# A nanobody against glucosamine 6-phosphate N-acetyltransferase

The starting design is a nanobody that sits on helices and a neighbouring strand of Aureobasidium pullulans glucosamine 6-phosphate N-acetyltransferase.

Target sequence: MKTKGKEWYHCIVIDDGEKIIGAATMIVDRKFIQNFTTIAHVEEVCISSSHQKQGLGLLLINALNALAMESLGVDKLILNCSEDNVGFYEKCGYERAGVQMRVERKKKK

Starting nanobody: QVQLQESGGGLVQAGGSLRLSCAASGYSLSYLDMGWYRQAPGKEREFVAAITTSGTTEYADSVKGRFTISRDNAKNTVYLQMNSLKPEDTAVYYCAALPPTPRLRRYWGQGTQVTVSS

Computed backbone of the complex, before any changes:
């Protein structure tokens, strides 16, 4: 369920003049903002298949990082990615920080 | 409102070098991610190189090791140094800028022709 466009949810899009060809979102965790670190979770990074290999991923993530840290006061951005994408995000200024763990609800009947 | 003017194109023999310039106006380059793209006749525009505001670069595989993108924020200008040119590098080269807004839109220059003769 999506809440309306509140301060905790931000989206940057890439527009080719006619349609959206890329997007990235982030969720800002402000529960510690008074005296603690503000963290943004980067999510749903995508570039249209017809526009890949145009350098757009780098530019999109650079713009998202700037929006978070320069405009929104975010202290730290975190994300999860596939092993194949680690090199790309390291280029964007990210570093390896940990391992994602999950447990899923079993299917209902 | 960012405006871009490319220069430095021309005719060069294979194996030669050329430096393209892209002067930006209406916006400080220190806030712009920049890129070079090219389009040969009958083909789609393709990526050549990009440089972020922090100086991080990316290159198309076809130009890695031969082309270098750089920026001079004091002159509000981005450069593309092209070495070891090949006939397949023949194209109109376009500079592009991405202002830092939530709706990123590439703003294009008018292009400069590069012709590499064999």
């Amino acid at each position: 369920m999506k809440t309306k466009g509140k301060e905790w949810y931000h989206c940057i899009v890439i527009d080719d003049g006619e349609k959206i060809i890329g997007a990235a979102t982030m969720i800002v965790d402000r529960k510690f903002i008074q005296n603690f670190t503000t963290i943004a979770h980067v999510e749903e990074v995508c570039i249209s298949s017809s526009h890949q290999k145009q350098g757009l991923g780098l530019l999109l993530i650079n713009a998202l990082n700037a929006l978070a840290m320069e405009s929104l006061g975010v202290d730290k951005l975190i994300l999860n990615c596939s092993e194949d994408n680690v090199g790309f995000y390291e280029k964007c200024g990210y570093e390896r920080a940990g391992v994602q763990m999950r447990v899923e609800r079993k299917k209902k009947k | 409102q960012v405006q871009l003017q490319e220069s430095g194109g021309g005719l060069v023999q294979a194996g030669g070098s050329l430096r393209l310039s892209c002067a930006a106006s209406g916006y400080s380059l220190s806030y712009l991610d920049m890129g070079w793209y090219r389009q040969a006749p009958g083909k789609e525009r393709e990526f050549v190189a990009a440089i972020t505001t922090s100086g991080t670069t990316e290159y198309a595989d076809s130009v890695k090791g031969r082309f270098t993108i750089s920026r001079d924020n004091a002159k509000n200008t981005v450069y593309l140094q092209m070495n070891s040119l090949k006939p397949e590098d023949t194209a109109v080269y376009y500079c592009a800028a991405l202002p830092p807004t939530p709706r990123l839109r590439r703003y294009w220059g008018q292009g400069t022709q590069v012709t590499v003769s064999s």

Numbering is sequential along each chain, with no antibody scheme. CDR3 pairs its backbone with target Val13 and Asp15, while CDR1 and CDR2 meet the helix carrying target Leu58, Leu59 and Asn62. Framework residues Tyr37 and Phe47 rest against the target loop around Gln54.

All structures, and all gains or losses in binding, come from computation rather than experiment. Each variant is built on and compared with the template, the best design so far.

## 1. A50V

Binder Ala50, in CDR2, only grazes target Leu59. The change is predicted to be helpful, and the variant becomes the template. Val50 packs against Leu59, probably filling a small hydrophobic gap, although binder Thr53 loses its hydrogen bond to target Asn62.

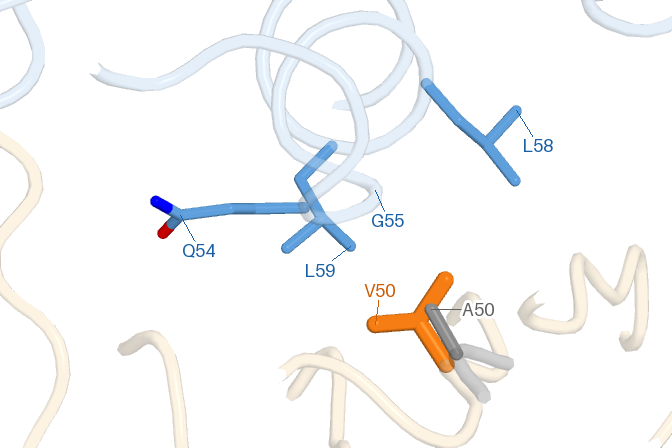
A50V near target Leu58 and Leu59, with the old side chain gray, the new one orange and target residues blue. Dashes in these pictures mark polar contacts in a single prediction; the text follows the consensus of the predictions, so the two can differ.

## 2. L104F

In CDR3, Leu104 packs against target Ile12, Ile14, Leu60 and Ala63, and its backbone hydrogen-bonds to Val13 and Asp15. With phenylalanine, predicted binding is weaker. Those bonds survive, but the Leu60 contact goes, as does the backbone bond from binder Pro102 to target Val13. A flat ring seems to fit this hollow less well than branched leucine.

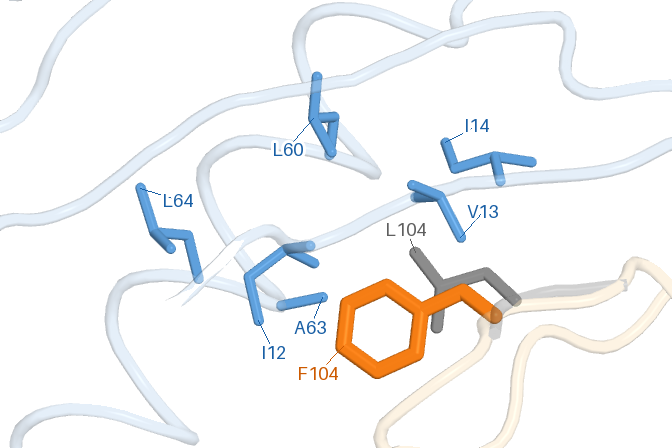
L104F among target Ile12, Ile14, Leu60 and Ala63.

## 3. R103Q

CDR3's Arg103 lies against target Val13 and Asp15, forming a salt bridge with the latter. Glutamine is predicted to be very harmful. No reliable pose emerges, plausibly because a neutral amide cannot replace the charge pairing.

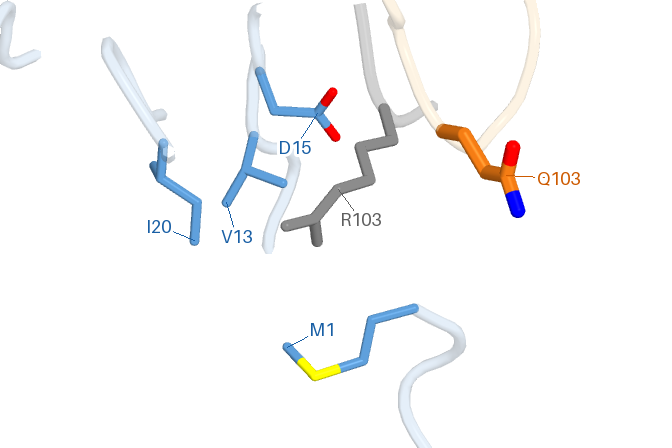
R103Q beside target Val13, Asp15 and Ile20.

## 4. R105N

Binder Arg105 makes only glancing contact with target Asp15 and Gly17. Predicted binding is much weaker with asparagine, and the nanobody cannot be placed with confidence. Such light contacts do not explain the loss, though positive charge near Asp15 may matter.

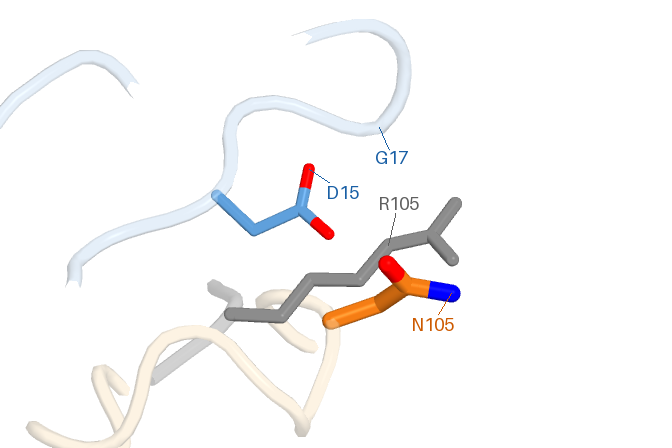
R105N, laid onto the template's pose, near target Asp15 and Gly17.

## 5. R103E

This change reverses the charge of Arg103, the salt-bridge partner of target Asp15. It is predicted to be strongly harmful and yields no dependable pose. Glutamate would likely repel Asp15, but since neutral glutamine also fares badly, losing arginine may be damaging enough.

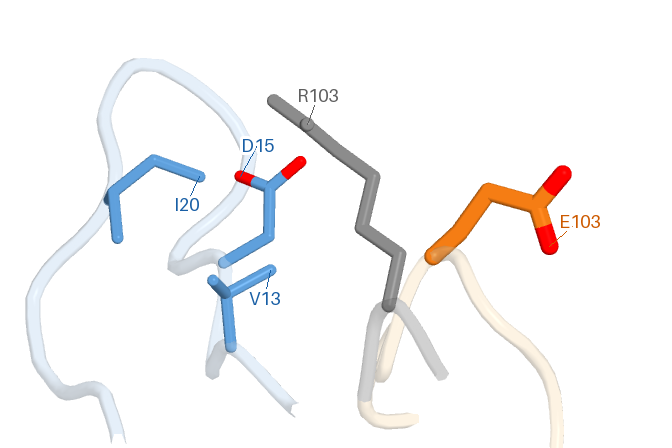
R103E, laid onto the template's pose, near target Val13 and Asp15.

## 6. P102W

Pro102 in CDR3 contributes a backbone hydrogen bond to target Val13. Tryptophan makes predicted binding much stronger, and this variant is the new template.

Trp102 keeps the bond and packs against target His10, Ile12, Leu64, Leu67 and Leu72. Its large ring probably buries a hydrophobic pocket that proline leaves unused. Elsewhere, binder Asp33 packs against target Asn62, Thr53 regains its bond to that residue, and binder Glu58 forms a salt bridge with target Lys91.

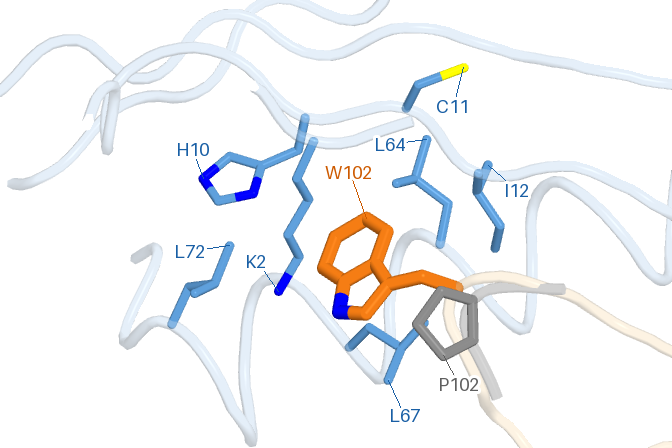
P102W among target His10, Ile12, Leu64, Leu67 and Leu72.

## 7. E58M and T101Y

Glu58 in CDR2 pairs with target Lys91, while Thr101 in CDR3 brushes target Ile12 and Leu67. Together, the changes are predicted to be very harmful, leaving the pose uncertain. Methionine cannot form the salt bridge and tyrosine may crowd the loop, but their effects cannot be separated.

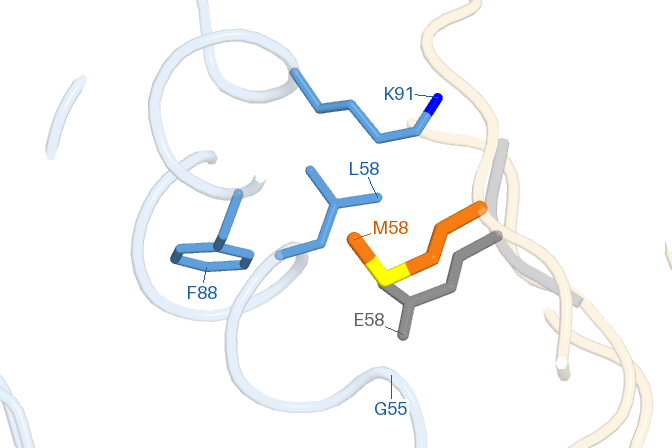
E58M near target Leu58, Phe88 and Lys91.

## 8. V50Y

The template's Val50 rests on target Leu59. Predicted binding becomes far weaker with tyrosine, and no convincing pose is found. The space here probably accommodates a little more than alanine, but not an aromatic ring.

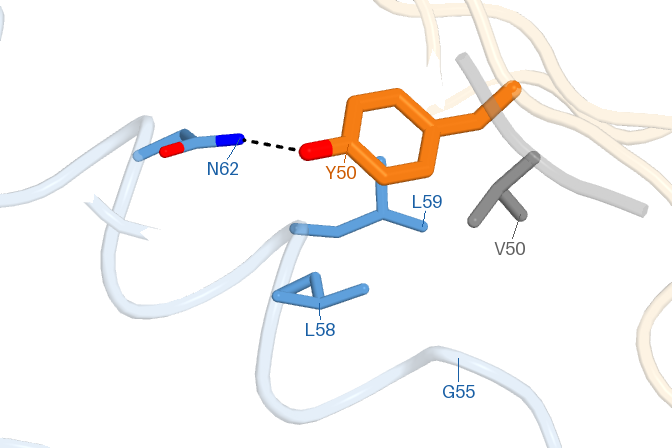
V50Y beside target Gly55, Leu58, Leu59 and Asn62.

## 9. T101G

This change strips the side chain from Thr101, which scarcely reaches target Ile12 and Leu67. It is predicted to be harmless, and the template stays. Gly101 is just as marginal a contact, suggesting that threonine adds little. Binder Asp33 loses its packing on target Asn62, and Thr53 its hydrogen bond, at no evident cost.

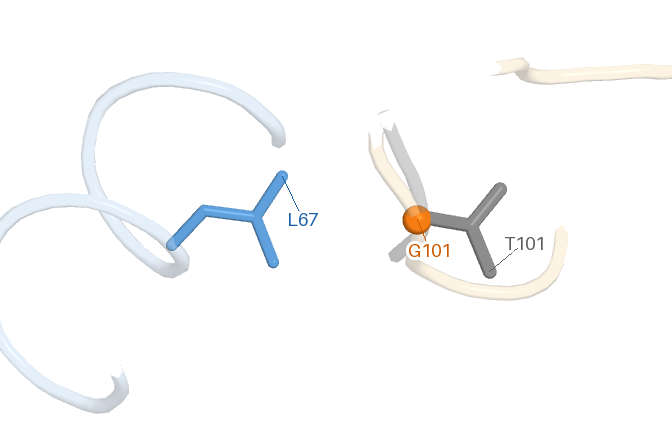
T101G near target Leu67.

## 10. L104P

Proline replaces Leu104, which both pairs with the target strand and reaches helix residues Leu60 and Ala63. Predicted binding is weaker. Pro104 touches only target Ile12, Val13 and Ile14 and, lacking an amide hydrogen, keeps just the Asp15 backbone bond. New contacts, from binder Leu98 to target Ile14 and binder Arg106 to target Asp16, apparently do not compensate.

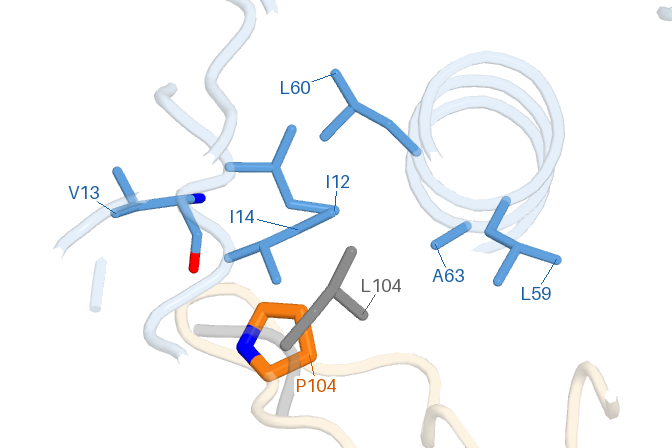
L104P between target Ile12 and Ile14 and the helix bearing Leu60 and Ala63.

## 11. R103I and R105Y

Both arginines sit by target Asp15, Arg103 in a salt bridge and Arg105 in passing contact. Replacing them is predicted to be severely harmful, with no trustworthy pose. Either change could be responsible, as earlier replacements at each position also remove positive charge and fare badly.

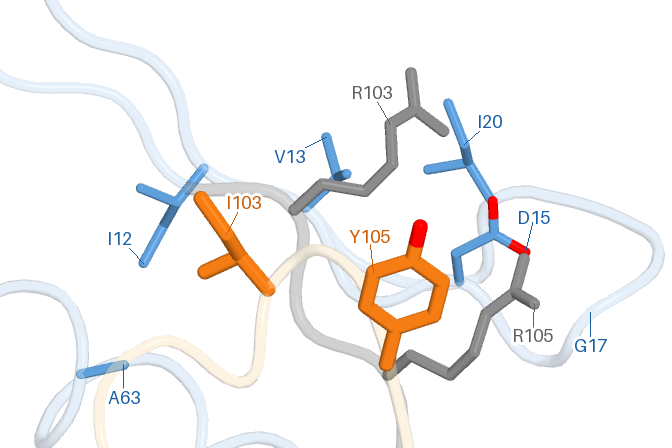
R103I and R105Y near target Val13, Asp15 and Gly17.

## 12. L98F and W102Y

Leu98 in CDR3 packs on target Leu59, and Trp102 fills the pocket between target His10 and Leu72. The double variant has much weaker predicted binding.

Phe98 still meets Leu59. Tyr102 keeps the backbone bond and hydrogen-bonds to His10, but packs only against Leu67. Some binder contacts with target Asn62 and Lys91 also disappear. The emptier pocket is a likely cause, though neither change is tested alone.

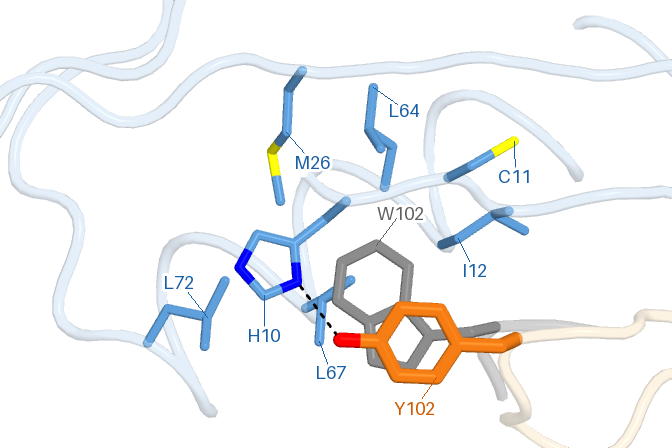
W102Y among target His10, Ile12, Leu64, Leu67 and Leu72.

## 13. T56I

Thr56 in CDR2 lies against target Leu58 and Lys91. Predicted binding is essentially unchanged with isoleucine, so the template is kept. Ile56 touches the same pair, suggesting that the hydroxyl is dispensable. Binder Asp33 and Thr53 each lose a contact with target Asn62.

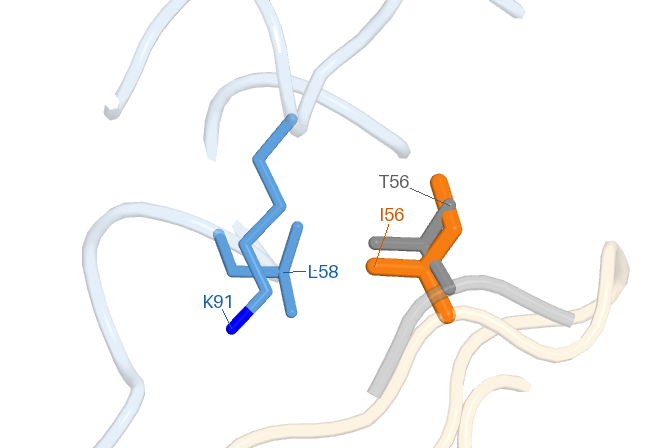
T56I against target Leu58 and Lys91.

## 14. D33E

In CDR1, Asp33 packs against target Leu59 and Asn62 and hydrogen-bonds to Asn62. Lengthening it is predicted to be harmless, without displacing the template. Glu33 makes the same contacts, so either acid seems to serve. The salt bridge from binder Glu58 to target Lys91 is lost with little apparent effect.

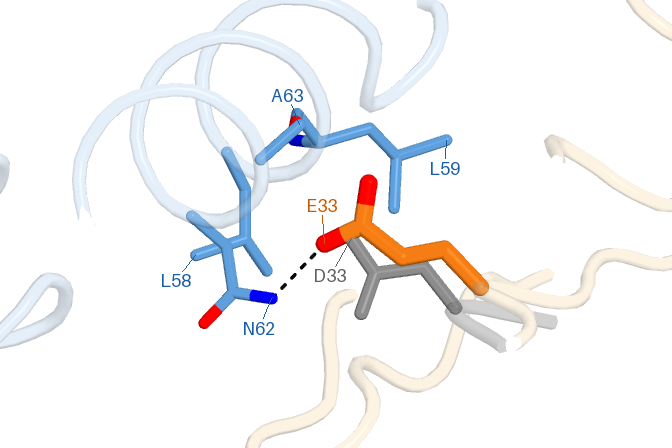
D33E beside target Leu59 and Asn62.

## 15. T53K and L104R

Thr53 in CDR2 hydrogen-bonds to target Asn62, and Leu104 occupies the hollow by target Ile14 and Leu60. This pair of changes is predicted to be very harmful.

Lys53 trades its bond for a salt bridge with target Glu70. Arg104 keeps its backbone pairing and bonds to the target Leu59 backbone, but loses Ile14 and Leu60. Nearby contacts shift, and binder Asp33 lets go of Asn62. A charge in the hydrophobic hollow may be costly, though Lys53 could share the blame.

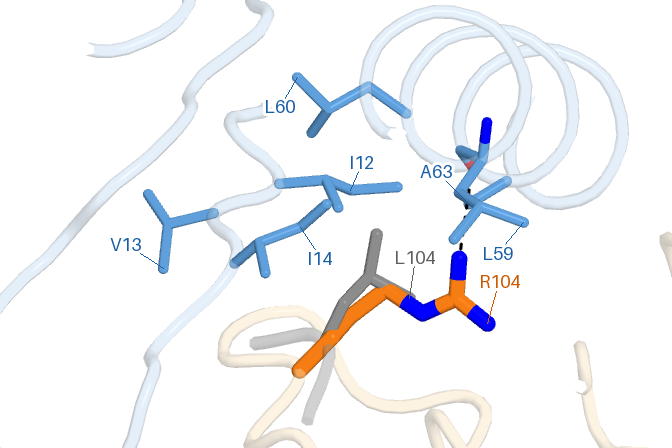
L104R among target Ile12, Ile14, Leu59, Leu60 and Ala63.

## 16. T52N

CDR2's Thr52 packs against target Leu58 and Asn62. Asparagine leaves predicted binding about level, and the template stands. Asn52 retains only the Asn62 contact, so touching Leu58 from here appears to matter little.

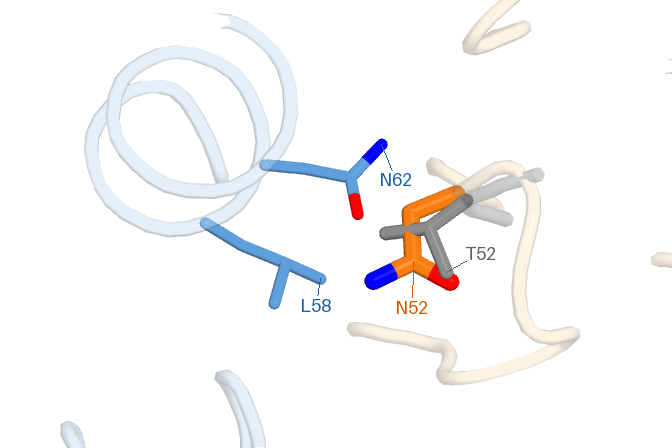
T52N near target Leu58 and Asn62.

## 17. L104K

Lysine takes the place of Leu104 amid target Ile12, Ile14, Leu60 and Ala63. Predicted binding is far weaker, and the pose is unresolved. These nonpolar side chains offer no partner for a buried charge, which may also explain the arginine variant.

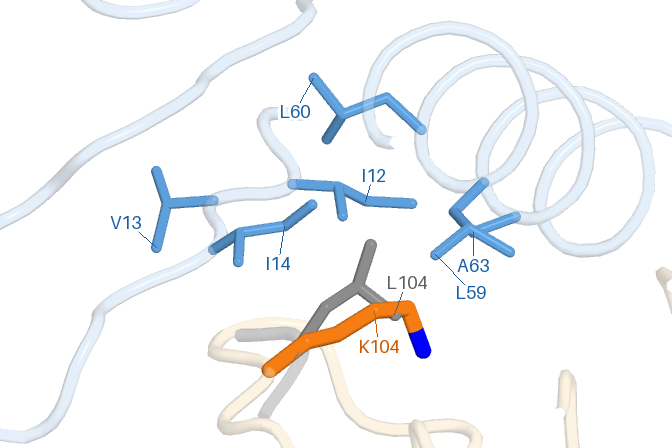
L104K among target Ile12, Ile14, Leu60 and Ala63.

## 18. D33E and P100L

Asp33 contacts target Leu59 and Asn62, while Pro100 in CDR3 only skims target Leu67. The combination is predicted to be helpful and becomes the template.

Glu33 preserves the aspartate's contacts, and Leu100 packs against target Ala63, although binder Glu58 again loses its salt bridge. Because D33E alone is neutral, the gain probably comes from leucine covering more of the helix.

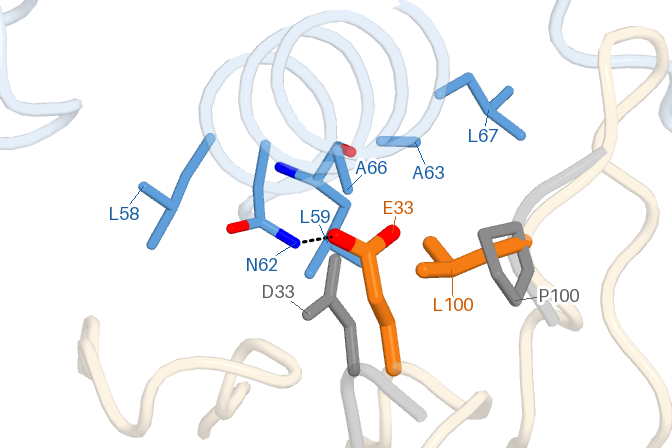
D33E and P100L along target Leu59, Asn62, Ala63 and Leu67.

## What the target wants from a binder

The best design carries D33E, A50V, P100L and P102W. Its modelled interface is confident, and its predicted binding is much stronger than that of the starting design.

Final nanobody: QVQLQESGGGLVQAGGSLRLSCAASGYSLSYLEMGWYRQAPGKEREFVAVITTSGTTEYADSVKGRFTISRDNAKNTVYLQMNSLKPEDTAVYYCAALPLTWRLRRYWGQGTQVTVSS

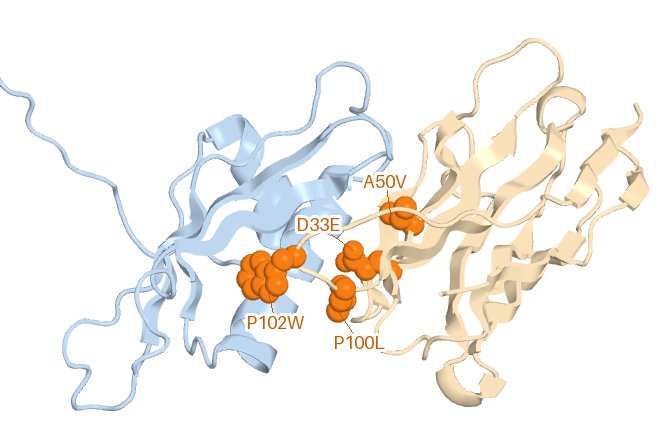
The whole final complex, with the target pale blue, the binder pale orange and side chains that differ from the start as orange spheres.

The predictions favor a CDR3 that pairs its backbone with target Val13 and Asp15 while filling the hydrophobic space between strand and helix. That means tryptophan at binder position 102, leucine at 104 and probably leucine at 100. Arginine is preferred at 103, opposite target Asp15, and also at 105, for less clear reasons.

Along the helix, they favor a compact hydrophobic residue such as valine at binder position 50, against target Leu59, and accept either acid at 33, by target Asn62. Binder positions 52, 56 and 101 tolerate the modest changes tried. The changes to avoid are replacing either arginine, putting tyrosine at 50, and placing phenylalanine, proline or a positive charge at 104.